Engineer: The target is a NIPSNAP domain-containing protein from an Acidimicrobiia bacterium.

Target sequence: MQYIMRYALKDGVASDFRDWVQKNGQEMGDHAADGWSYLGTYFTVMGFGTFEVETRWEVENYSTFEAGFGDDTFQRLFGEWNDFINPNLPGETYLMKSAGDVAIME

Starting nanobody, numbered sequentially: QVQLVESGGGLVQAGGSLRLSCAASGSISSIFQMGWYRQAPGKERELVAAIKIGDGNTYYADSVKGRFTISRDNAKNTVYLQMNSLKPEDTAVYYCAAKLFFSVVLYWGQGTQVTVSS

Analyst: All structures and effects on binding here are model predictions, with no measurement behind them.

Engineer: In the binder's CDR1, Ser30 only grazes target Phe69. What does Ser30→His do?

Analyst: The modelled interface is about as good as before. Histidine reaches target Glu66 and lies against Phe69, but the added contact brings no clear benefit. The starting sequence remains the working design.

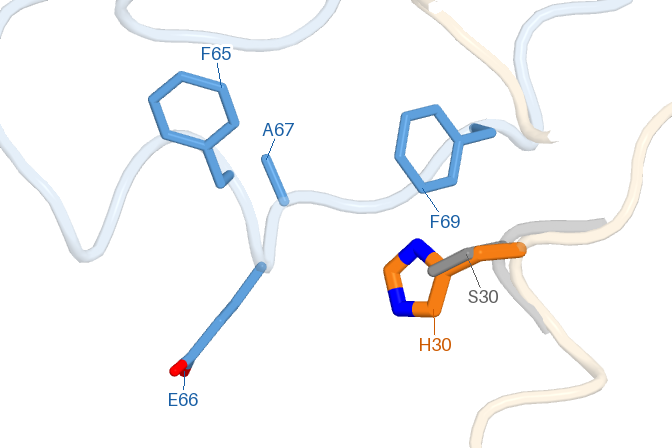
Ser30→His near target Glu66 and Phe69, with the old side chain gray, the new one orange and target residues blue. In every panel, a dashed line is a polar contact in that particular model; some don't hold up in repeat predictions, and the text doesn't count them.

Engineer: Binder Phe32, also in CDR1, rests on target Phe78, Gly79 and Asn82. How about Phe32→Tyr?

Analyst: That is expected to be a weaker binder, and its position on the target is uncertain. The ring lies over a helix where glycine leaves a shallow hollow, and an added hydroxyl may lack room or a hydrogen-bond partner there. Phenylalanine stays.

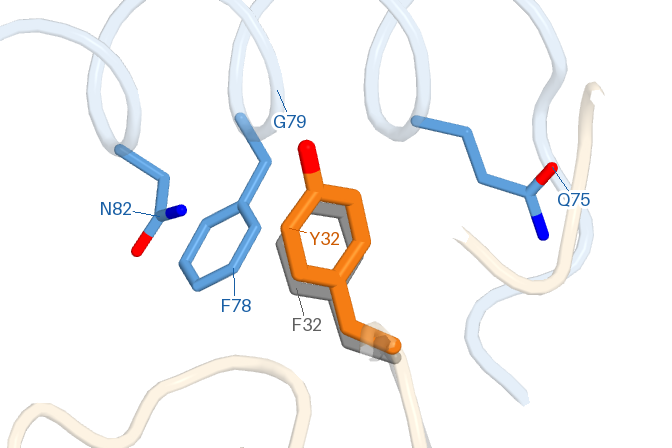
Phe32→Tyr beside target Phe78, Gly79 and Asn82.

Engineer: What about Phe32→Leu with Phe102→Trp and Val104→Ile in CDR3? Binder Phe102 sits among target Ala32, Trp36, Trp57, Phe69 and Phe74, its backbone hydrogen-bonded to Tyr3. Binder Val104 touches target Met5, Tyr7, Trp81, Gly91 and Glu92, and pairs backbones with Gly91.

Analyst: The combination is predicted to destabilize the complex, and no reliable pose emerges. All three side chains remain hydrophobic, so shape may be the problem, but none can be singled out. The working design is unchanged.

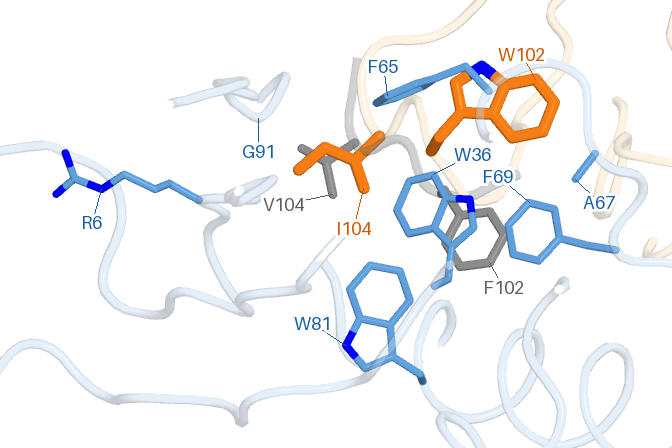
Val104→Ile and Phe102→Trp, with target Trp36, Phe65, Phe69, Trp81 and Gly91.

Engineer: Binder Lys99 in CDR3 hydrogen-bonds to target Asn82, which Phe32 also touches. What happens with Phe32→Ile and Lys99→Leu?

Analyst: A predicted loss, with the binder's placement in doubt. Leucine's side chain cannot make that hydrogen bond, and isoleucine has no flat ring to lay on the helix. Either could contribute, and neither is kept.

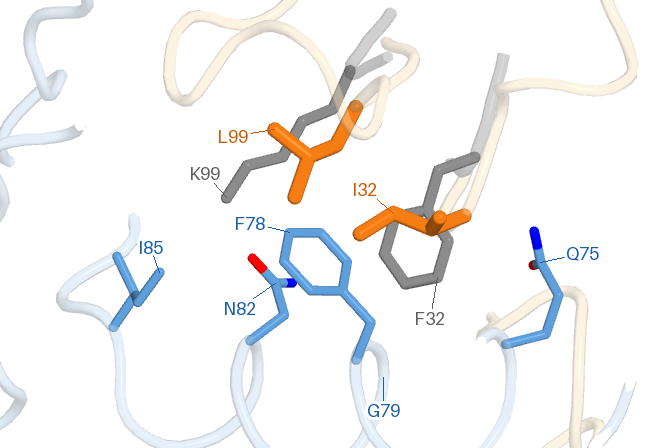
Phe32→Ile and Lys99→Leu near target Phe78, Gly79 and Asn82.

Engineer: In CDR3, binder Phe101 contacts target Phe69, Phe74, Gln75 and Phe78, while Ser103 brushes Tyr3, Met5, Phe78 and Trp81. What of Phe101→Tyr with Ser103→Gly?

Analyst: Predicted affinity hardly moves. Tyrosine keeps the same neighbors and adds a hydrogen bond to target Gln75, while glycine skims Tyr3 and Phe78. Binder Gln33 also bonds to target Asn82. New hydrogen bonds may only repay the cost of displacing water, or the edits may offset each other. The working design stands.

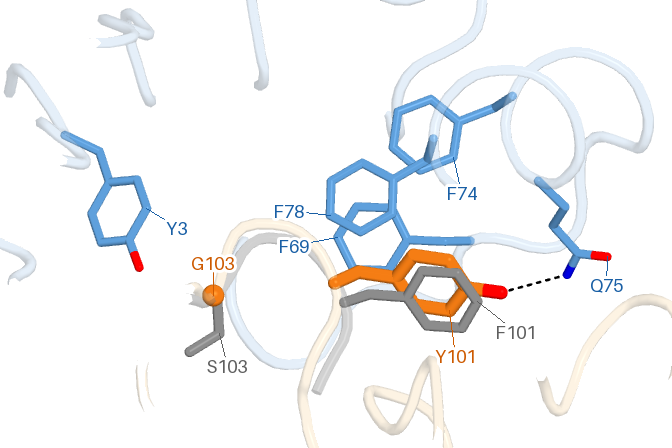
Phe101→Tyr and Ser103→Gly, with target Tyr3, Phe69, Phe74, Gln75 and Phe78.

Engineer: And Phe101→Trp alone, against that same group of target phenylalanines and Gln75?

Analyst: The modelled interface improves. Tryptophan meets the same residues, and binder Leu106 now touches target Pro90. The broader ring probably covers the aromatic patch more fully. Trp101 joins the working design.

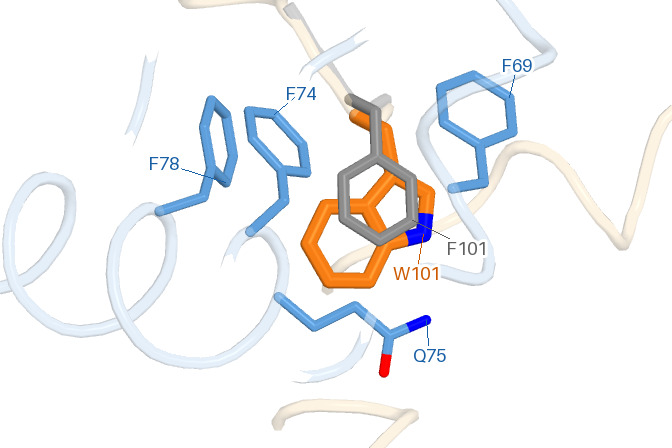
Phe101→Trp against target Phe69, Phe74, Gln75 and Phe78.

Engineer: Take Phe32→Trp, Ser103→Gly and Val104→Gln together. Binder Phe32 covers the helix at target Gly79, Ser103 has only glancing contacts, and Val104 nestles by target Met5, Tyr7 and Trp81.

Analyst: This variant is expected to be a much weaker binder, with no trustworthy pose. Glutamine brings a polar amide to a largely hydrophobic site, tryptophan may crowd the helix, and glycine may loosen the loop. Their effects cannot be separated, and all are dropped.

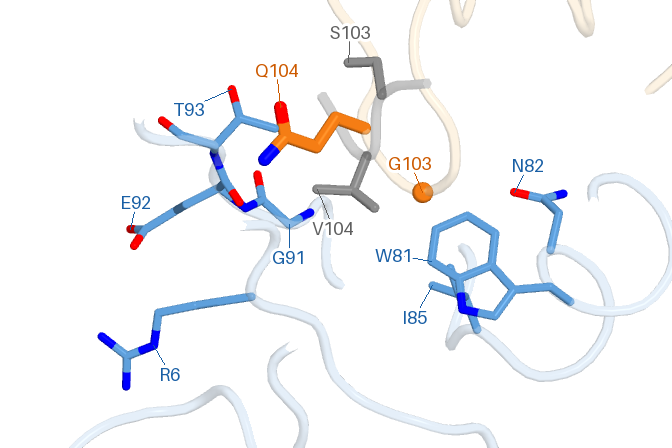
Val104→Gln and Ser103→Gly, laid onto the earlier design's pose, near target Trp81, Gly91, Glu92 and Thr93.

Engineer: In CDR2, binder Lys52 forms a salt bridge with target Asp83 and a hydrogen bond to the backbone of Gly79. What does Lys52→Arg do?

Analyst: It is expected to enhance affinity. Arginine preserves both interactions and also settles against Gly79. Its flat guanidinium group likely suits the exposed helix surface while still presenting a positive charge to the aspartate. Arg52 is carried forward.

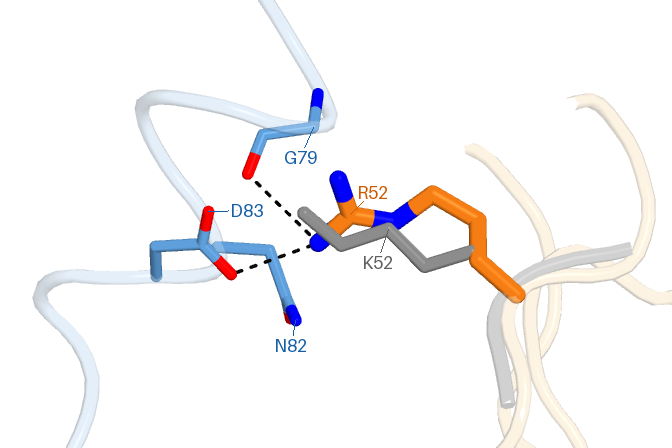
Lys52→Arg with target Gly79, Asn82 and Asp83.

Engineer: Binder Phe32 still lies over target Phe78, Gly79 and Asn82. How does Phe32→Gln fare?

Analyst: The modelled interface deteriorates sharply, and the binder has no well-defined placement. A flexible polar side chain presumably cannot replace the ring's contact with target Phe78 and the helix surface. The working design keeps Phe32.

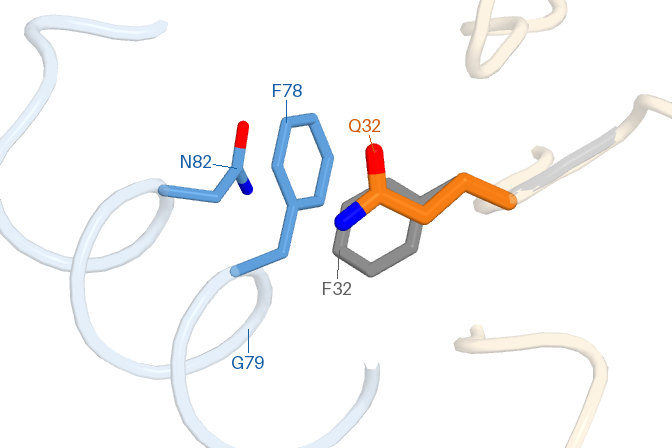
Phe32→Gln, laid onto the earlier design's pose, beside target Phe78, Gly79 and Asn82.

Engineer: What about Phe102→Tyr with Ser103→Trp? Binder Phe102 occupies the pocket lined by target Trp36, Trp57, Phe69 and Phe74, and Ser103 lightly touches Tyr3, Phe78, Trp81 and Thr93.

Analyst: A large predicted loss. Tyrosine retains the backbone bond to target Tyr3 and the Trp36 contact, but trades its other pocket neighbors for Phe65, bonding to that residue's backbone. The new tryptophan only grazes Tyr3 and Thr93.

Binder Trp101 loses target Gln75, and binder Val104 loses target Tyr7 and Trp81. Binder Phe32 gains target Phe69, and Val104 gains Thr93, apparently without compensating. The hydroxyl, the added bulk or both seem to unseat the loop, and neither edit is kept.

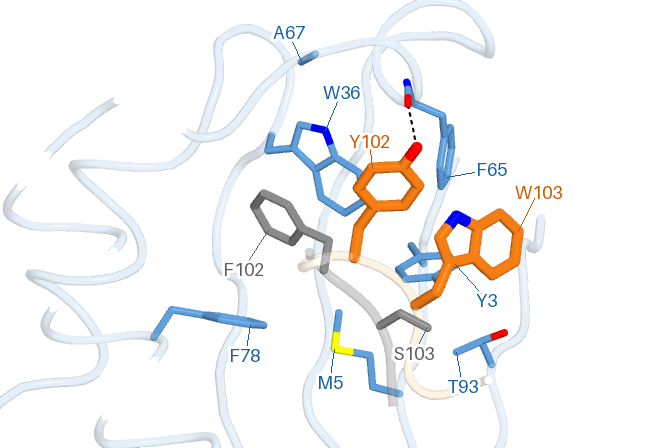
Phe102→Tyr and Ser103→Trp, with target Tyr3, Trp36, Phe65 and Thr93.

Engineer: Binder Arg52 engages target Gly79 and Asp83. What follows from Arg52→Ser?

Analyst: It is predicted to destabilize the complex severely, leaving the pose unresolved. Serine is short and uncharged, so it cannot form the salt bridge and probably falls short of Gly79. Reach and positive charge, which lysine and arginine share, appear important. Arginine remains.

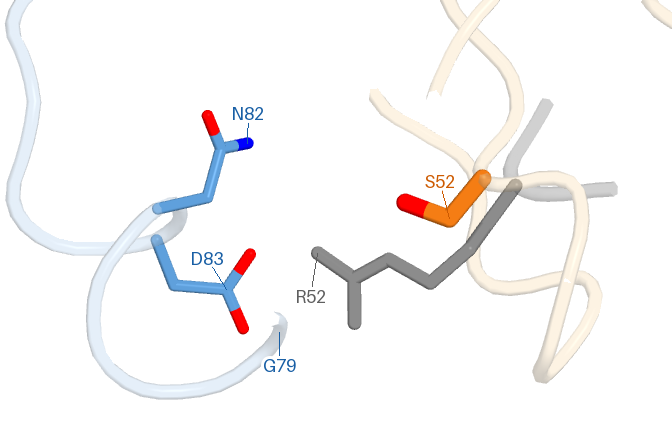
Arg52→Ser near target Gly79, Asn82 and Asp83.

Engineer: Binder Trp101 spans target Phe69, Phe74, Gln75 and Phe78. And with Trp101→Ser?

Analyst: That is expected to reduce affinity. Serine touches only Phe69, although binder Gln33 picks up a hydrogen bond to target Asn82. Since phenylalanine, tyrosine and tryptophan all cover the patch, the lost ring surface is the likely cause. Trp101 stays.

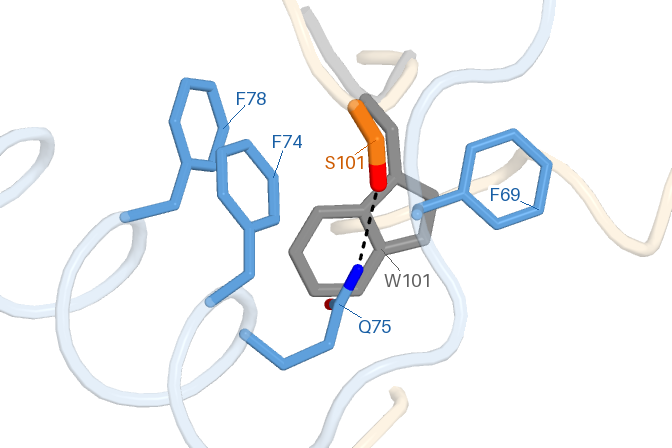
Trp101→Ser with target Phe69, Phe74, Gln75 and Phe78.

Engineer: Suppose Ser30→His comes with Phe102→Met. Binder Ser30 just reaches target Phe69, and Phe102 sits between target Ala32, Trp36, Trp57, Phe69 and Phe74.

Analyst: The pair is expected to make a stronger binder. Histidine contacts target Glu66. Methionine keeps the backbone bond to Tyr3 and the aromatic neighbors, giving up Ala32 but reaching Met5 and Phe78. Its flexible chain may follow the pocket better than a rigid ring. Ser30→His alone made little difference earlier, which points toward methionine, though that edit is never seen by itself. Both enter the working design.

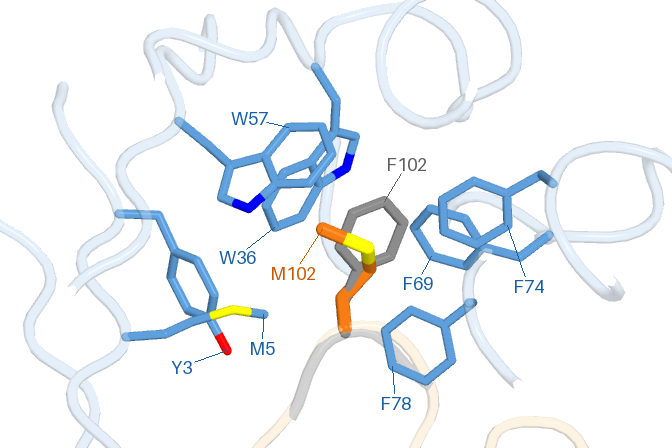
Phe102→Met among target Tyr3, Met5, Trp36, Trp57, Phe69, Phe74 and Phe78.

Engineer: What does Phe32→Ile do on its own, where the binder's ring meets target Phe78, Gly79 and Asn82?

Analyst: Predicted affinity falls steeply, and no dependable pose is found. Hydrophobicity alone seems insufficient: a branched side chain probably cannot lie flat on the helix. Together with the tyrosine and glutamine results, this suggests a site that favors a plain phenyl ring. Phe32 is retained.

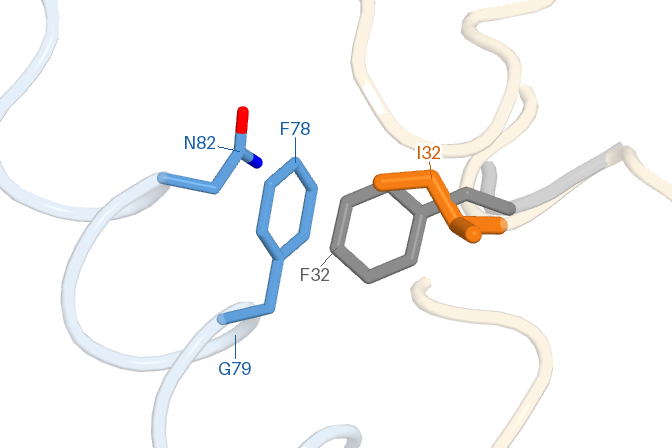
Phe32→Ile beside target Phe78, Gly79 and Asn82.

Engineer: Binder Phe32 and Arg52 both touch target Gly79, with the arginine also bridging to Asp83. How about Phe32→Gln plus Arg52→His?

Analyst: The modelled interface deteriorates badly, and how the binder sits is unclear. Glutamine alone already gives a large predicted loss, so histidine's share is unknown. Being shorter and mostly neutral, it would be an unlikely substitute in the salt bridge. The working design is unchanged.

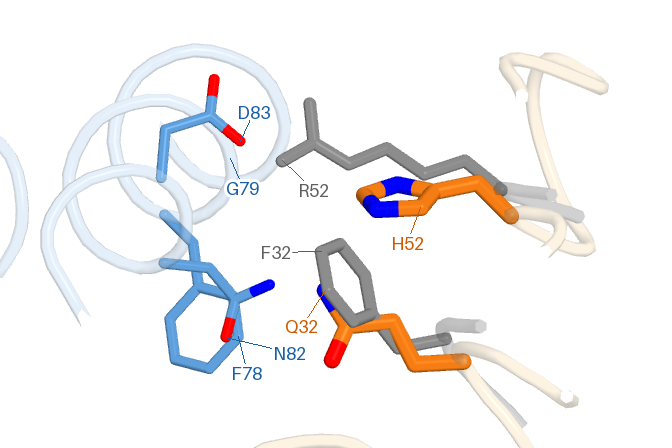
Phe32→Gln and Arg52→His, with target Phe78, Gly79, Asn82 and Asp83.

Engineer: Binder Gly54 in CDR2 has no consistent target contact. In CDR3, Val105 touches target Glu92 and Leu106 touches target Pro90. What about Gly54→Tyr, Val105→Leu and Leu106→Ile?

Analyst: A predicted gain. Tyrosine lies against target Gln75 and hydrogen-bonds to its backbone, while leucine and isoleucine keep the Glu92 and Pro90 contacts. The extra hold on the helix is a plausible reason, but a better fit at the other two positions could also contribute. All three are carried forward.

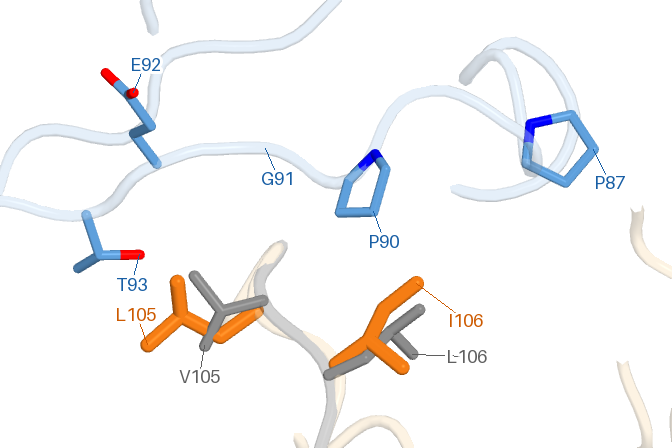
Val105→Leu and Leu106→Ile near target Pro90, Gly91 and Glu92.

Engineer: Binder His30 touches target Glu66, and Met102 contacts target Met5, Trp36, Trp57, Phe69, Phe74 and Phe78. What happens with His30→Val and Met102→Phe?

Analyst: They are expected to reduce affinity. Valine touches target Phe65, Glu66 and Phe69. Phenylalanine keeps the Tyr3 backbone bond and gains Ala32 and Phe65, but loses Met5, Phe69 and Phe78. That fits a pocket preferring methionine, although the edit at position 30 may share responsibility. Neither is adopted.

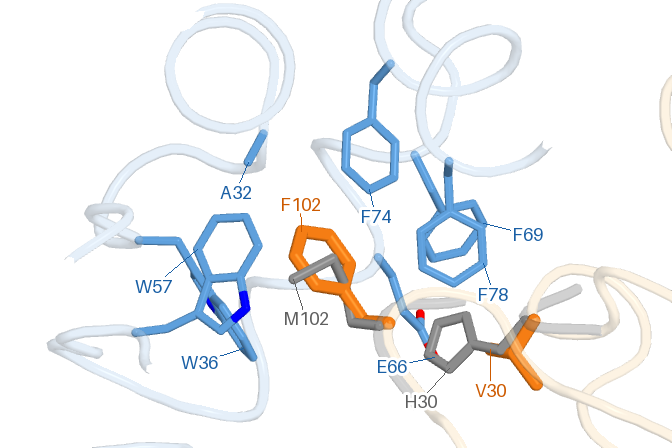
Met102→Phe and His30→Val, with target Ala32, Trp36, Trp57, Glu66, Phe69, Phe74 and Phe78.

Engineer: Which design comes out best overall?

Analyst: The one carrying Ser30→His, Lys52→Arg, Gly54→Tyr, Phe101→Trp, Phe102→Met, Val105→Leu and Leu106→Ile. It is expected to be a much stronger binder than the starting nanobody, and its interface is modelled with confidence.

Final sequence: QVQLVESGGGLVQAGGSLRLSCAASGSISHIFQMGWYRQAPGKERELVAAIRIYDGNTYYADSVKGRFTISRDNAKNTVYLQMNSLKPEDTAVYYCAAKLWMSVLIYWGQGTQVTVSS

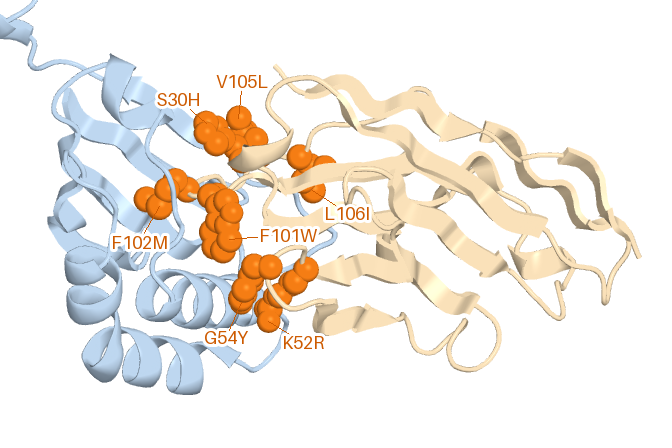
The whole final complex, with the target pale blue, the binder pale orange and side chains that differ from the start as orange spheres.

Engineer: So what does this target want from a binder?

Analyst: The predictions favor a hydrophobic CDR3 fitted into the target's aromatic surface. That means a broad ring at binder position 101, best as tryptophan, and apparently a flexible methionine at 102, between target Trp36, Trp57 and the phenylalanines. Binder Val104 lies by target Trp81, and backbone bonds to target Tyr3 and Gly91 hold the loop.

Along the target helix, they favor phenylalanine at binder position 32 and a long, positive side chain at 52, preferably arginine, facing Gly79 and Asp83. Binder Tyr54 adds contact with target Gln75, though its benefit is seen only in combination. Binder Lys99 bonds to target Asn82, and framework Tyr37 and Leu47 meet target Pro87 and Asn88, but their individual importance is untested.

The predictions argue against replacing binder Phe32 or shrinking positions 52 and 101 to serine. Combinations that add bulk at 102 and 103, or polarity at 104, also fare poorly. Extra contacts at position 30 or additional hydrogen bonds do not by themselves ensure a predicted gain.